Designing a minibinder against a bacterial IS200-like transposase

The target is a bacterial transposase IS200-like domain-containing protein.

Target sequence: MICKKNIRLKEYDYSTNGYYFVTICTNYRKSYLNNEKVKKVVVTELARLSYLKGIKIDFYVIMPEHIHVIIILEDSAYSLFEILRRFKSKTTVLVKKIANQGWQLQKLWQPNYFEHIIRNEKALGKIREYIKNNPGEEVNSFDKFYGTV

Starting binder sequence: EREFEREILRDFDNFDPEDLDDLALAYMKLQDKMFRYLREHGRRSFSREFLREFYRRFERYLERLERRQ

Backbone model:
Amino acid sequence: MICKKNIRLKEYDYSTNGYYFVTICTNYRKSYLNNEKVKKVVVTELARLSYLKGIKIDFYVIMPEHIHVIIILEDSAYSLFEILRRFKSKTTVLVKKIANQGWQLQKLWQPNYFEHIIRNEKALGKIREYIKNNPGEEVNSFDKFYGTV
Amino acid sequence: EREFEREILRDFDNFDPEDLDDLALAYMKLQDKMFRYLREHGRRSFSREFLREFYRRFERYLERLERRQ
Repeated sequence: MICKKNIRLKEYDYSTNGYYFVTICTNYRKSYLNNEKVKKVVVTELARLSYLKGIKIDFYVIMPEHIHVIIILEDSAYSLFEILRRFKSKTTVLVKKIANQGWQLQKLWQPNYFEHIIRNEKALGKIREYIKNNPGEEVNSFDKFYGTV
Repeated sequence: EREFEREILRDFDNFDPEDLDDLALAYMKLQDKMFRYLREHGRRSFSREFLREFYRRFERYLERLERRQ
């Protein structure tokens, strides 16, 4: 499954400037992201990544059990791995606060993710179009946050 | 289920990615179809055999395209 096994380029420096196509899955593919409060936390924390120097969020889509996002690094002090680790950690803490009253959350995210370094502008256009126009499922809580932040 | 799994593997076998970007996009499109299938049928996973064959195809394409890059 997407987040269960991922193959990374061993010799690539993931702090390099560029556009990164990333997919992050929920633990056991649970539809945690259908919950409106959880989705709002996730969307808010995605947007907040753009406040870090050299980091921008291009396009993203939220599905019931996974996220697709394009992350832009430009003279970033952080590698993609550090950015995603920070995002996963922060969202887990915040979502656990929501969950303490009605359901138990042991773990929000799977431990890994898929990442791909977009190699050219034509490919970027295709991936942007895929994210923008093919949500996979029309979730009523589809995020209204499109474009660069 | 088994018919869907065969369709996915057939789709992957017929895919001819020209570069790593094409591979990444096709891979993601196939996985989103798989996610959708699981949601629609109330399932949590596919068979181990299918997943092994799916990831083997991805890895083979990746190795071939890395040699060209």

All structures and outcomes here are computed, and none is confirmed by experiment.

Problem: For binding, is a binder with leucine in place of Ala24 and glutamine in place of Tyr27 an upgrade or a downgrade?

Solution: A large predicted downgrade, so the starting sequence remains the working design. In the binder's second helix, Ala24 rests against target Phe114 and His116, and Tyr27 also meets Phe114. The variant cannot be placed reliably on the target. Crowding at 24 or loss of the ring at 27 could be responsible.

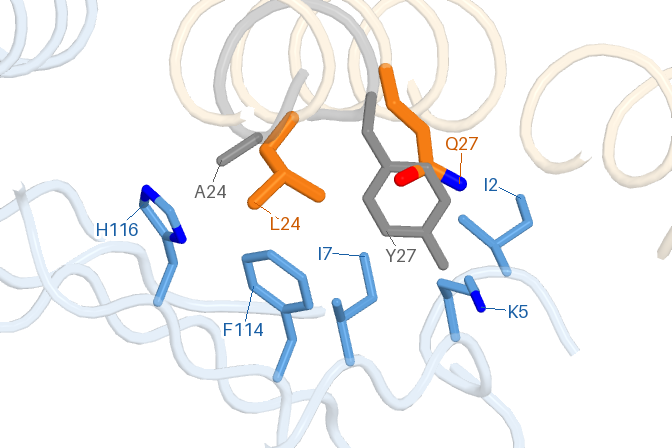
Leucine for Ala24 and glutamine for Tyr27 near target Phe114 and His116, with old side chains gray, new ones orange and target residues blue. The close-ups each come from a single predicted structure, whose polar contacts are dashed; the text counts only contacts that most of the models share.

Problem: How does a binder with glutamine in place of Leu20 and isoleucine in place of Asp21 fare against the working design?

Solution: It is predicted to fare far worse and is dropped. Asp21, in the second helix, hydrogen-bonds to target His116, Asn120 and the backbone of Arg119. Isoleucine's side chain cannot make such bonds and touches only target Ala123. Binder Gln20 settles against target His116. The lost bonds are the likelier cause, though this design does not separate the substitutions.

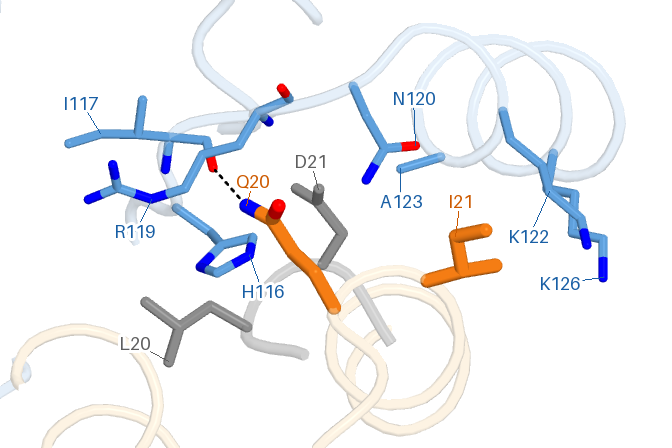
Glutamine for Leu20 and isoleucine for Asp21 near target His116, Arg119, Asn120 and Ala123.

Problem: True or false: serine in place of Arg39 costs the binder some of its binding.

Solution: True, predicted binding falls, and arginine stays. From the second helix, Arg39 lies against target Pro64 and forms a salt bridge with Glu65. Serine makes no lasting contact, presumably because it is short and uncharged.

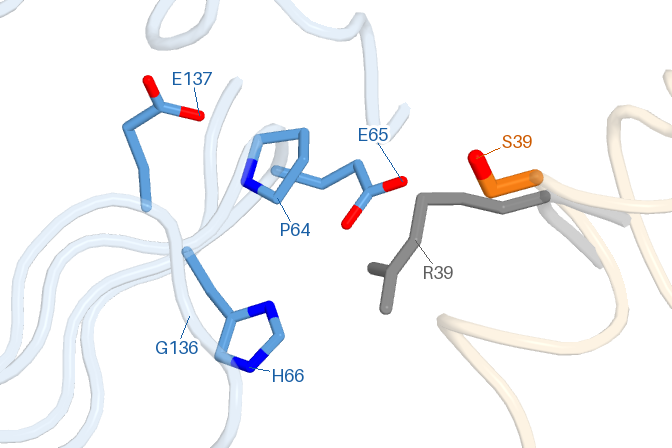
Serine for Arg39 near target Pro64 and Glu65.

Problem: What is the expected effect of isoleucine in place of both binder Asp32 and Phe35?

Solution: Binding is expected to diminish sharply, and neither substitution is kept. In the second helix, Asp32 hydrogen-bonds to target His66, His68 and Tyr130, while Phe35 nestles among target Ile2, Cys25, Arg29, Glu65 and His66. No dependable bound arrangement emerges for the variant. Losing the aspartate's polar network is a plausible cause, but either substitution may contribute.

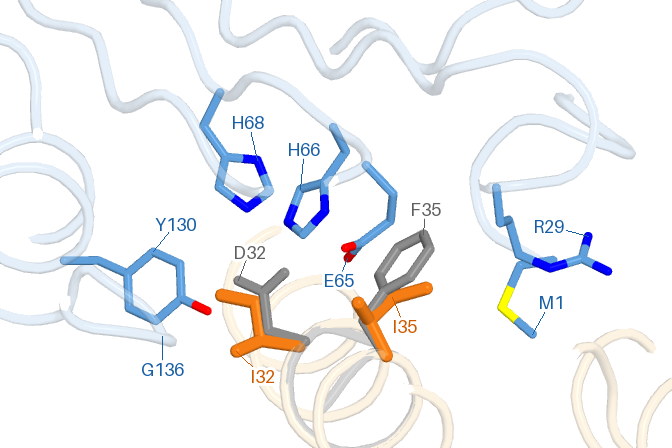
Isoleucines for Asp32 and Phe35, overlaid on the earlier pose, near target Arg29, His66, His68 and Tyr130.

Problem: Is valine in place of binder Met28 an upgrade or a downgrade?

Solution: A predicted upgrade, and this becomes the working design. Met28, in the second helix, touches target Phe21, Thr23, His68 and Phe114; valine retains Phe21 and Phe114. The contacts alone do not explain the gain, but a compact hydrophobic group may fit more easily against these aromatic rings.

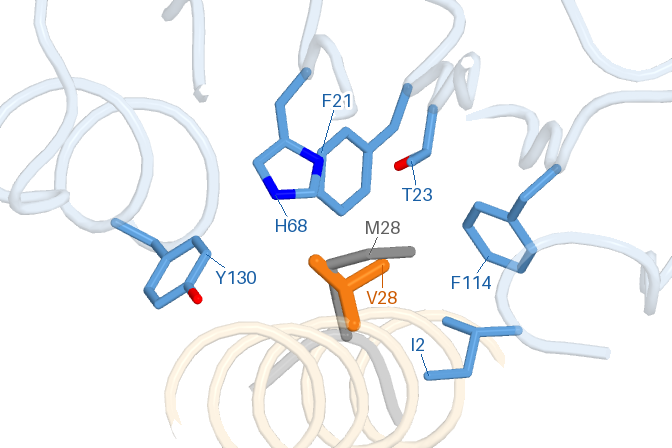
Valine for Met28 near target Phe21, Thr23, His68 and Phe114.

Problem: How does the binder fare with leucine in place of both Phe46 and Phe58?

Solution: About equally in the prediction, so both phenylalanines stay. Phe46, in a binder loop, touches target Ile2, and Phe58, in the third helix, touches target Asn6 and Ile7. Neither leucine holds a contact, but binder Gln31 gains a hydrogen bond to the target's Ile2 backbone and binder Arg39 a salt bridge to target Glu137. These may offset the losses.

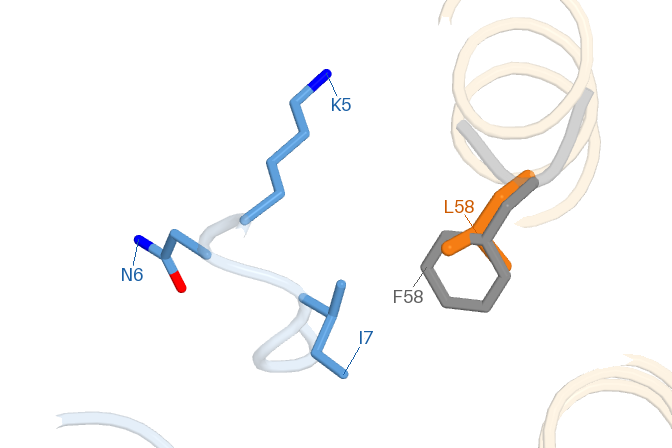
Leucine for Phe58 near target Lys5, Asn6 and Ile7.

Problem: True or false: alanine in place of Val28, together with leucine in place of Phe35, weakens the binder's hold.

Solution: False; predicted binding is retained, though without a gain the working design stands. Ala28 keeps target Phe21 but loses Phe114. Leu35 keeps target Ile2, Arg29, Glu65 and His66 but loses Cys3 and Cys25. The remaining packing apparently suffices.

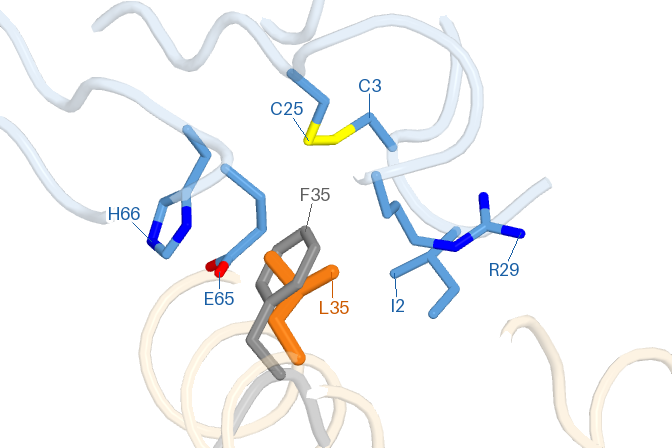
Leucine for Phe35 near target Cys3, Cys25, Arg29 and His66.

Problem: What should glutamine in place of binder Phe35 do to binding?

Solution: It is expected to have little effect and is not adopted. The ring's broad packing gives way to hydrogen bonds with target Arg29 and Glu65. An amide can both accept and donate hydrogen bonds, so it suits this oppositely charged pair, which may repay the lost packing.

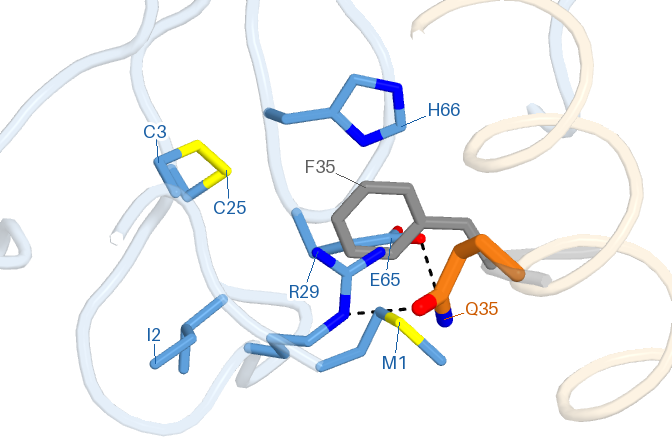
Glutamine for Phe35 near target Arg29, Glu65 and His66.

Problem: Is glutamate in place of binder Asp21 an upgrade or a downgrade?

Solution: A predicted downgrade, so aspartate stays. Glutamate still bonds to target His116 and the Arg119 backbone, and even adds a salt bridge to Arg119, but loses the hydrogen bond to Asn120. This suggests that the site is sensitive to side-chain length even when charge is preserved.

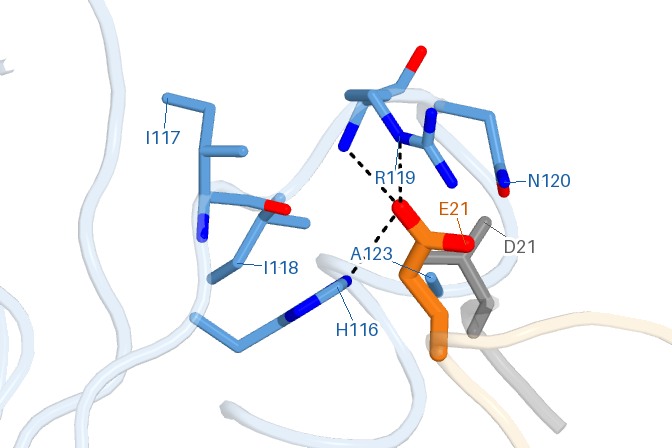
Glutamate for Asp21 near target His116, Arg119 and Asn120.

Problem: How does a binder with serine in place of Gln31 and alanine in place of Arg36 compare with the working design?

Solution: It is predicted to fare better, and both second-helix substitutions are carried forward. Serine keeps glutamine's contact with target Ile2. Arg36 only grazes target Pro135, and alanine has no persistent partner. Binder Tyr27 now lies against target Ile2 and bonds to its backbone, while binder Phe35 loses target Cys3 and Cys25. Smaller side chains may let the target's N-terminus settle differently, but neither substitution can be credited alone.

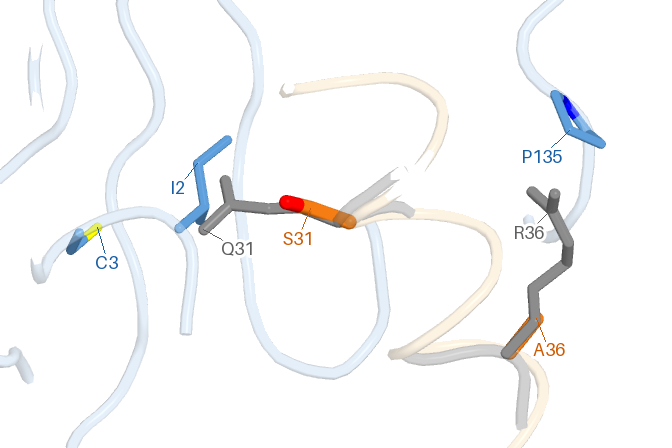
Serine for Gln31 and alanine for Arg36 near target Ile2, Cys3 and Pro135.

Problem: True or false: tyrosine in place of Phe46 and histidine in place of Tyr55 cost the binder some binding.

Solution: False; modelled binding is about the same, and the working design is unchanged. Either ring at 46 touches target Met1. In the third helix, His55 preserves tyrosine's packing and backbone hydrogen bond with Met1, but gives up target Lys4 and Lys5. Binder Tyr27 also loses its bond to target Ile2. These lost contacts appear dispensable here.

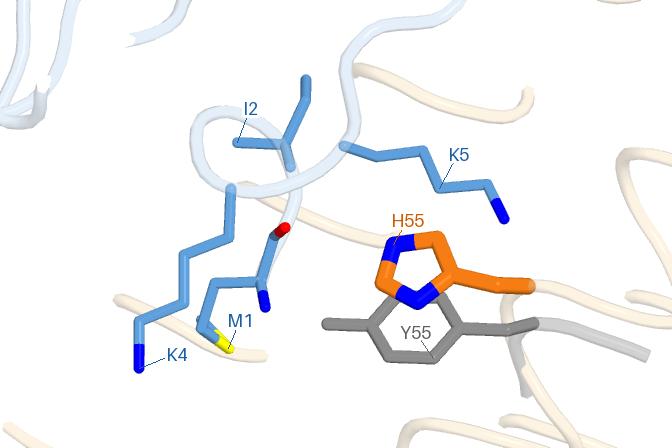
Histidine for Tyr55 near target Met1, Lys4 and Lys5.

Problem: Is phenylalanine in place of binder Leu62 an upgrade or a downgrade?

Solution: A predicted upgrade, and it joins the working design. From the third helix, leucine reaches only target Ile7, whereas phenylalanine spreads across Lys5, Ile7, Arg8 and Leu9. Binder Glu59 also gains a hydrogen bond to target Asn6. Wider coverage of this target loop seems to outweigh losses elsewhere, including the salt bridge from binder Asp22 to target Lys126.

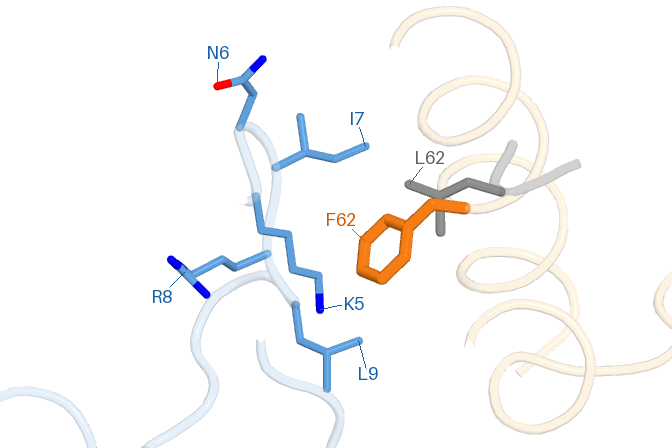
Phenylalanine for Leu62 near target Lys5, Ile7, Arg8 and Leu9.

Problem: How does the binder fare with methionine in place of Phe46?

Solution: Far worse, by prediction, so phenylalanine stays. The contact from position 46 to target Met1 disappears and the binder shifts, with its Asp21 losing target Asn120 and its Phe35 losing target Cys3 and Glu65. The local loss does not explain so large a drop: leucine also loses contact here, in an earlier paired design, at no evident cost.

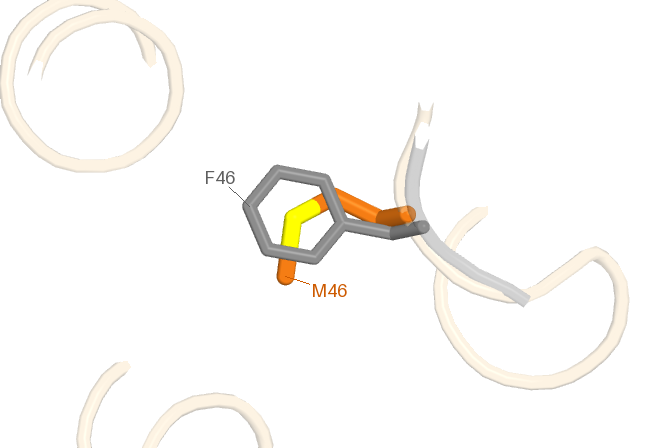
Methionine for Phe46, with the old binder overlaid on the new pose and no target residue near enough to draw.

Problem: True or false: isoleucine in place of binder Asp21, this time alone, reduces binding.

Solution: True, the predicted loss is large, and the design is set aside. Without aspartate's hydrogen bonds to target His116, Arg119 and Asn120, the binder finds no well-defined position. Together with the glutamate result, this points to a need for a short, hydrogen-bonding side chain.

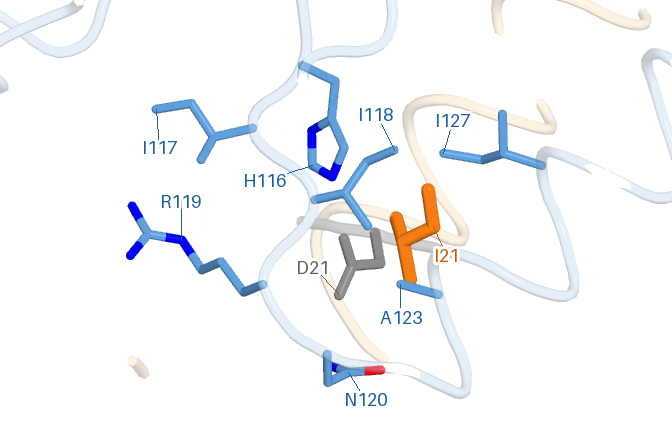
Isoleucine for Asp21 near target His116, Arg119, Asn120 and Ala123.

Problem: What is the expected effect of asparagine in place of binder Phe35?

Solution: Binding is expected to diminish, so Phe35 remains. The ring now touches target Met1, Cys3, Arg29, Glu65 and His66, while asparagine meets only Ile2. Being a carbon shorter than glutamine, it may fail to reach Arg29 and Glu65 for compensating hydrogen bonds, although the two amides are tried in different working designs.

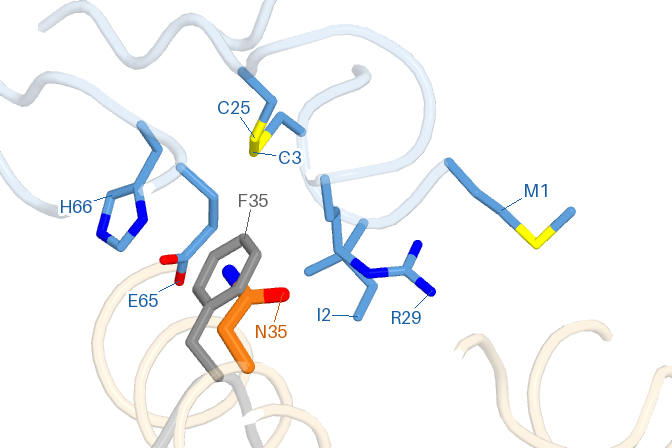
Asparagine for Phe35 near target Ile2, Arg29, Glu65 and His66.

Problem: Is leucine in place of binder Tyr27 an upgrade or a downgrade?

Solution: A predicted downgrade, and tyrosine stays. Both side chains touch target Ile2 and Phe114, so the partners alone do not explain it. The flat ring may fit better, or losses elsewhere may matter, such as the hydrogen bond from binder Ser45 to target Arg29.

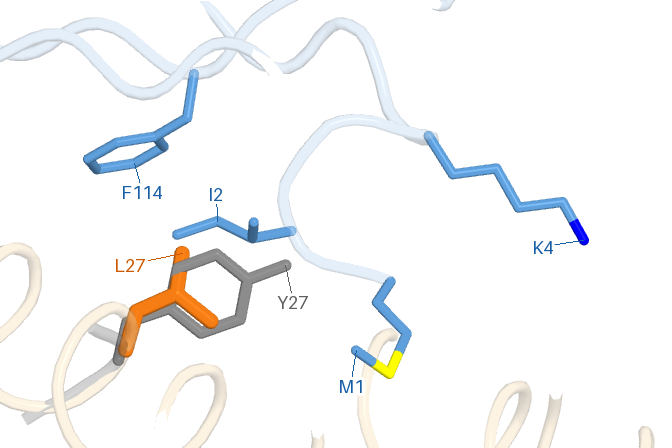
Leucine for Tyr27 near target Ile2 and Phe114.

The best design overall carries valine in place of Met28, serine in place of Gln31, alanine in place of Arg36 and phenylalanine in place of Leu62. It is predicted to bind far better than the start, with a confidently modelled interface.

Final binder sequence: EREFEREILRDFDNFDPEDLDDLALAYVKLSDKMFAYLREHGRRSFSREFLREFYRRFERYFERLERRQ

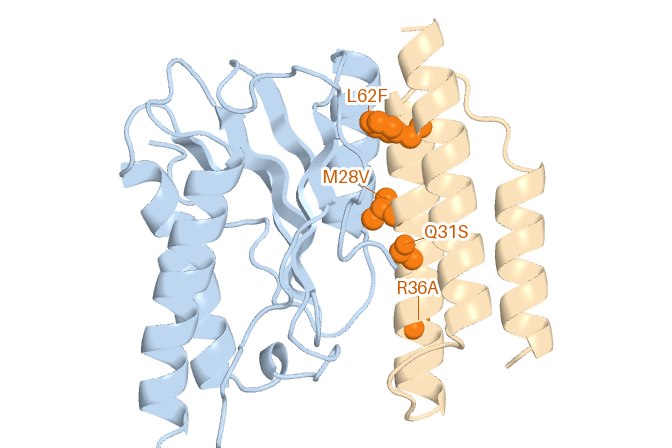
The whole final complex, with the target pale blue, the binder pale orange and side chains that differ from the start as orange spheres.

The predictions favor a second helix with polar anchors: aspartate at 21 for target His116, Arg119 and Asn120, and arginine at 39 for target Glu65. Aspartate at 32, bonding to target His66, His68, Tyr130 and Asn134, probably belongs with them, though it is never changed alone. Between these anchors they favor tyrosine at 27, a compact hydrophobic residue at 28 against target Phe21, and serine at 31 paired with alanine at 36. Binder position 35 accepts phenylalanine, glutamine or, alongside Ala28, leucine.

Along the target's N-terminal stretch, the predictions favor a broad aromatic side chain at binder position 62 and are compatible with rings at 46 and 55 against target Met1. They disfavor isoleucine or glutamate at binder position 21, leucine at 27, asparagine at 35, serine at 39 and methionine at 46, as well as Leu24 combined with Gln27 and isoleucines at both 32 and 35.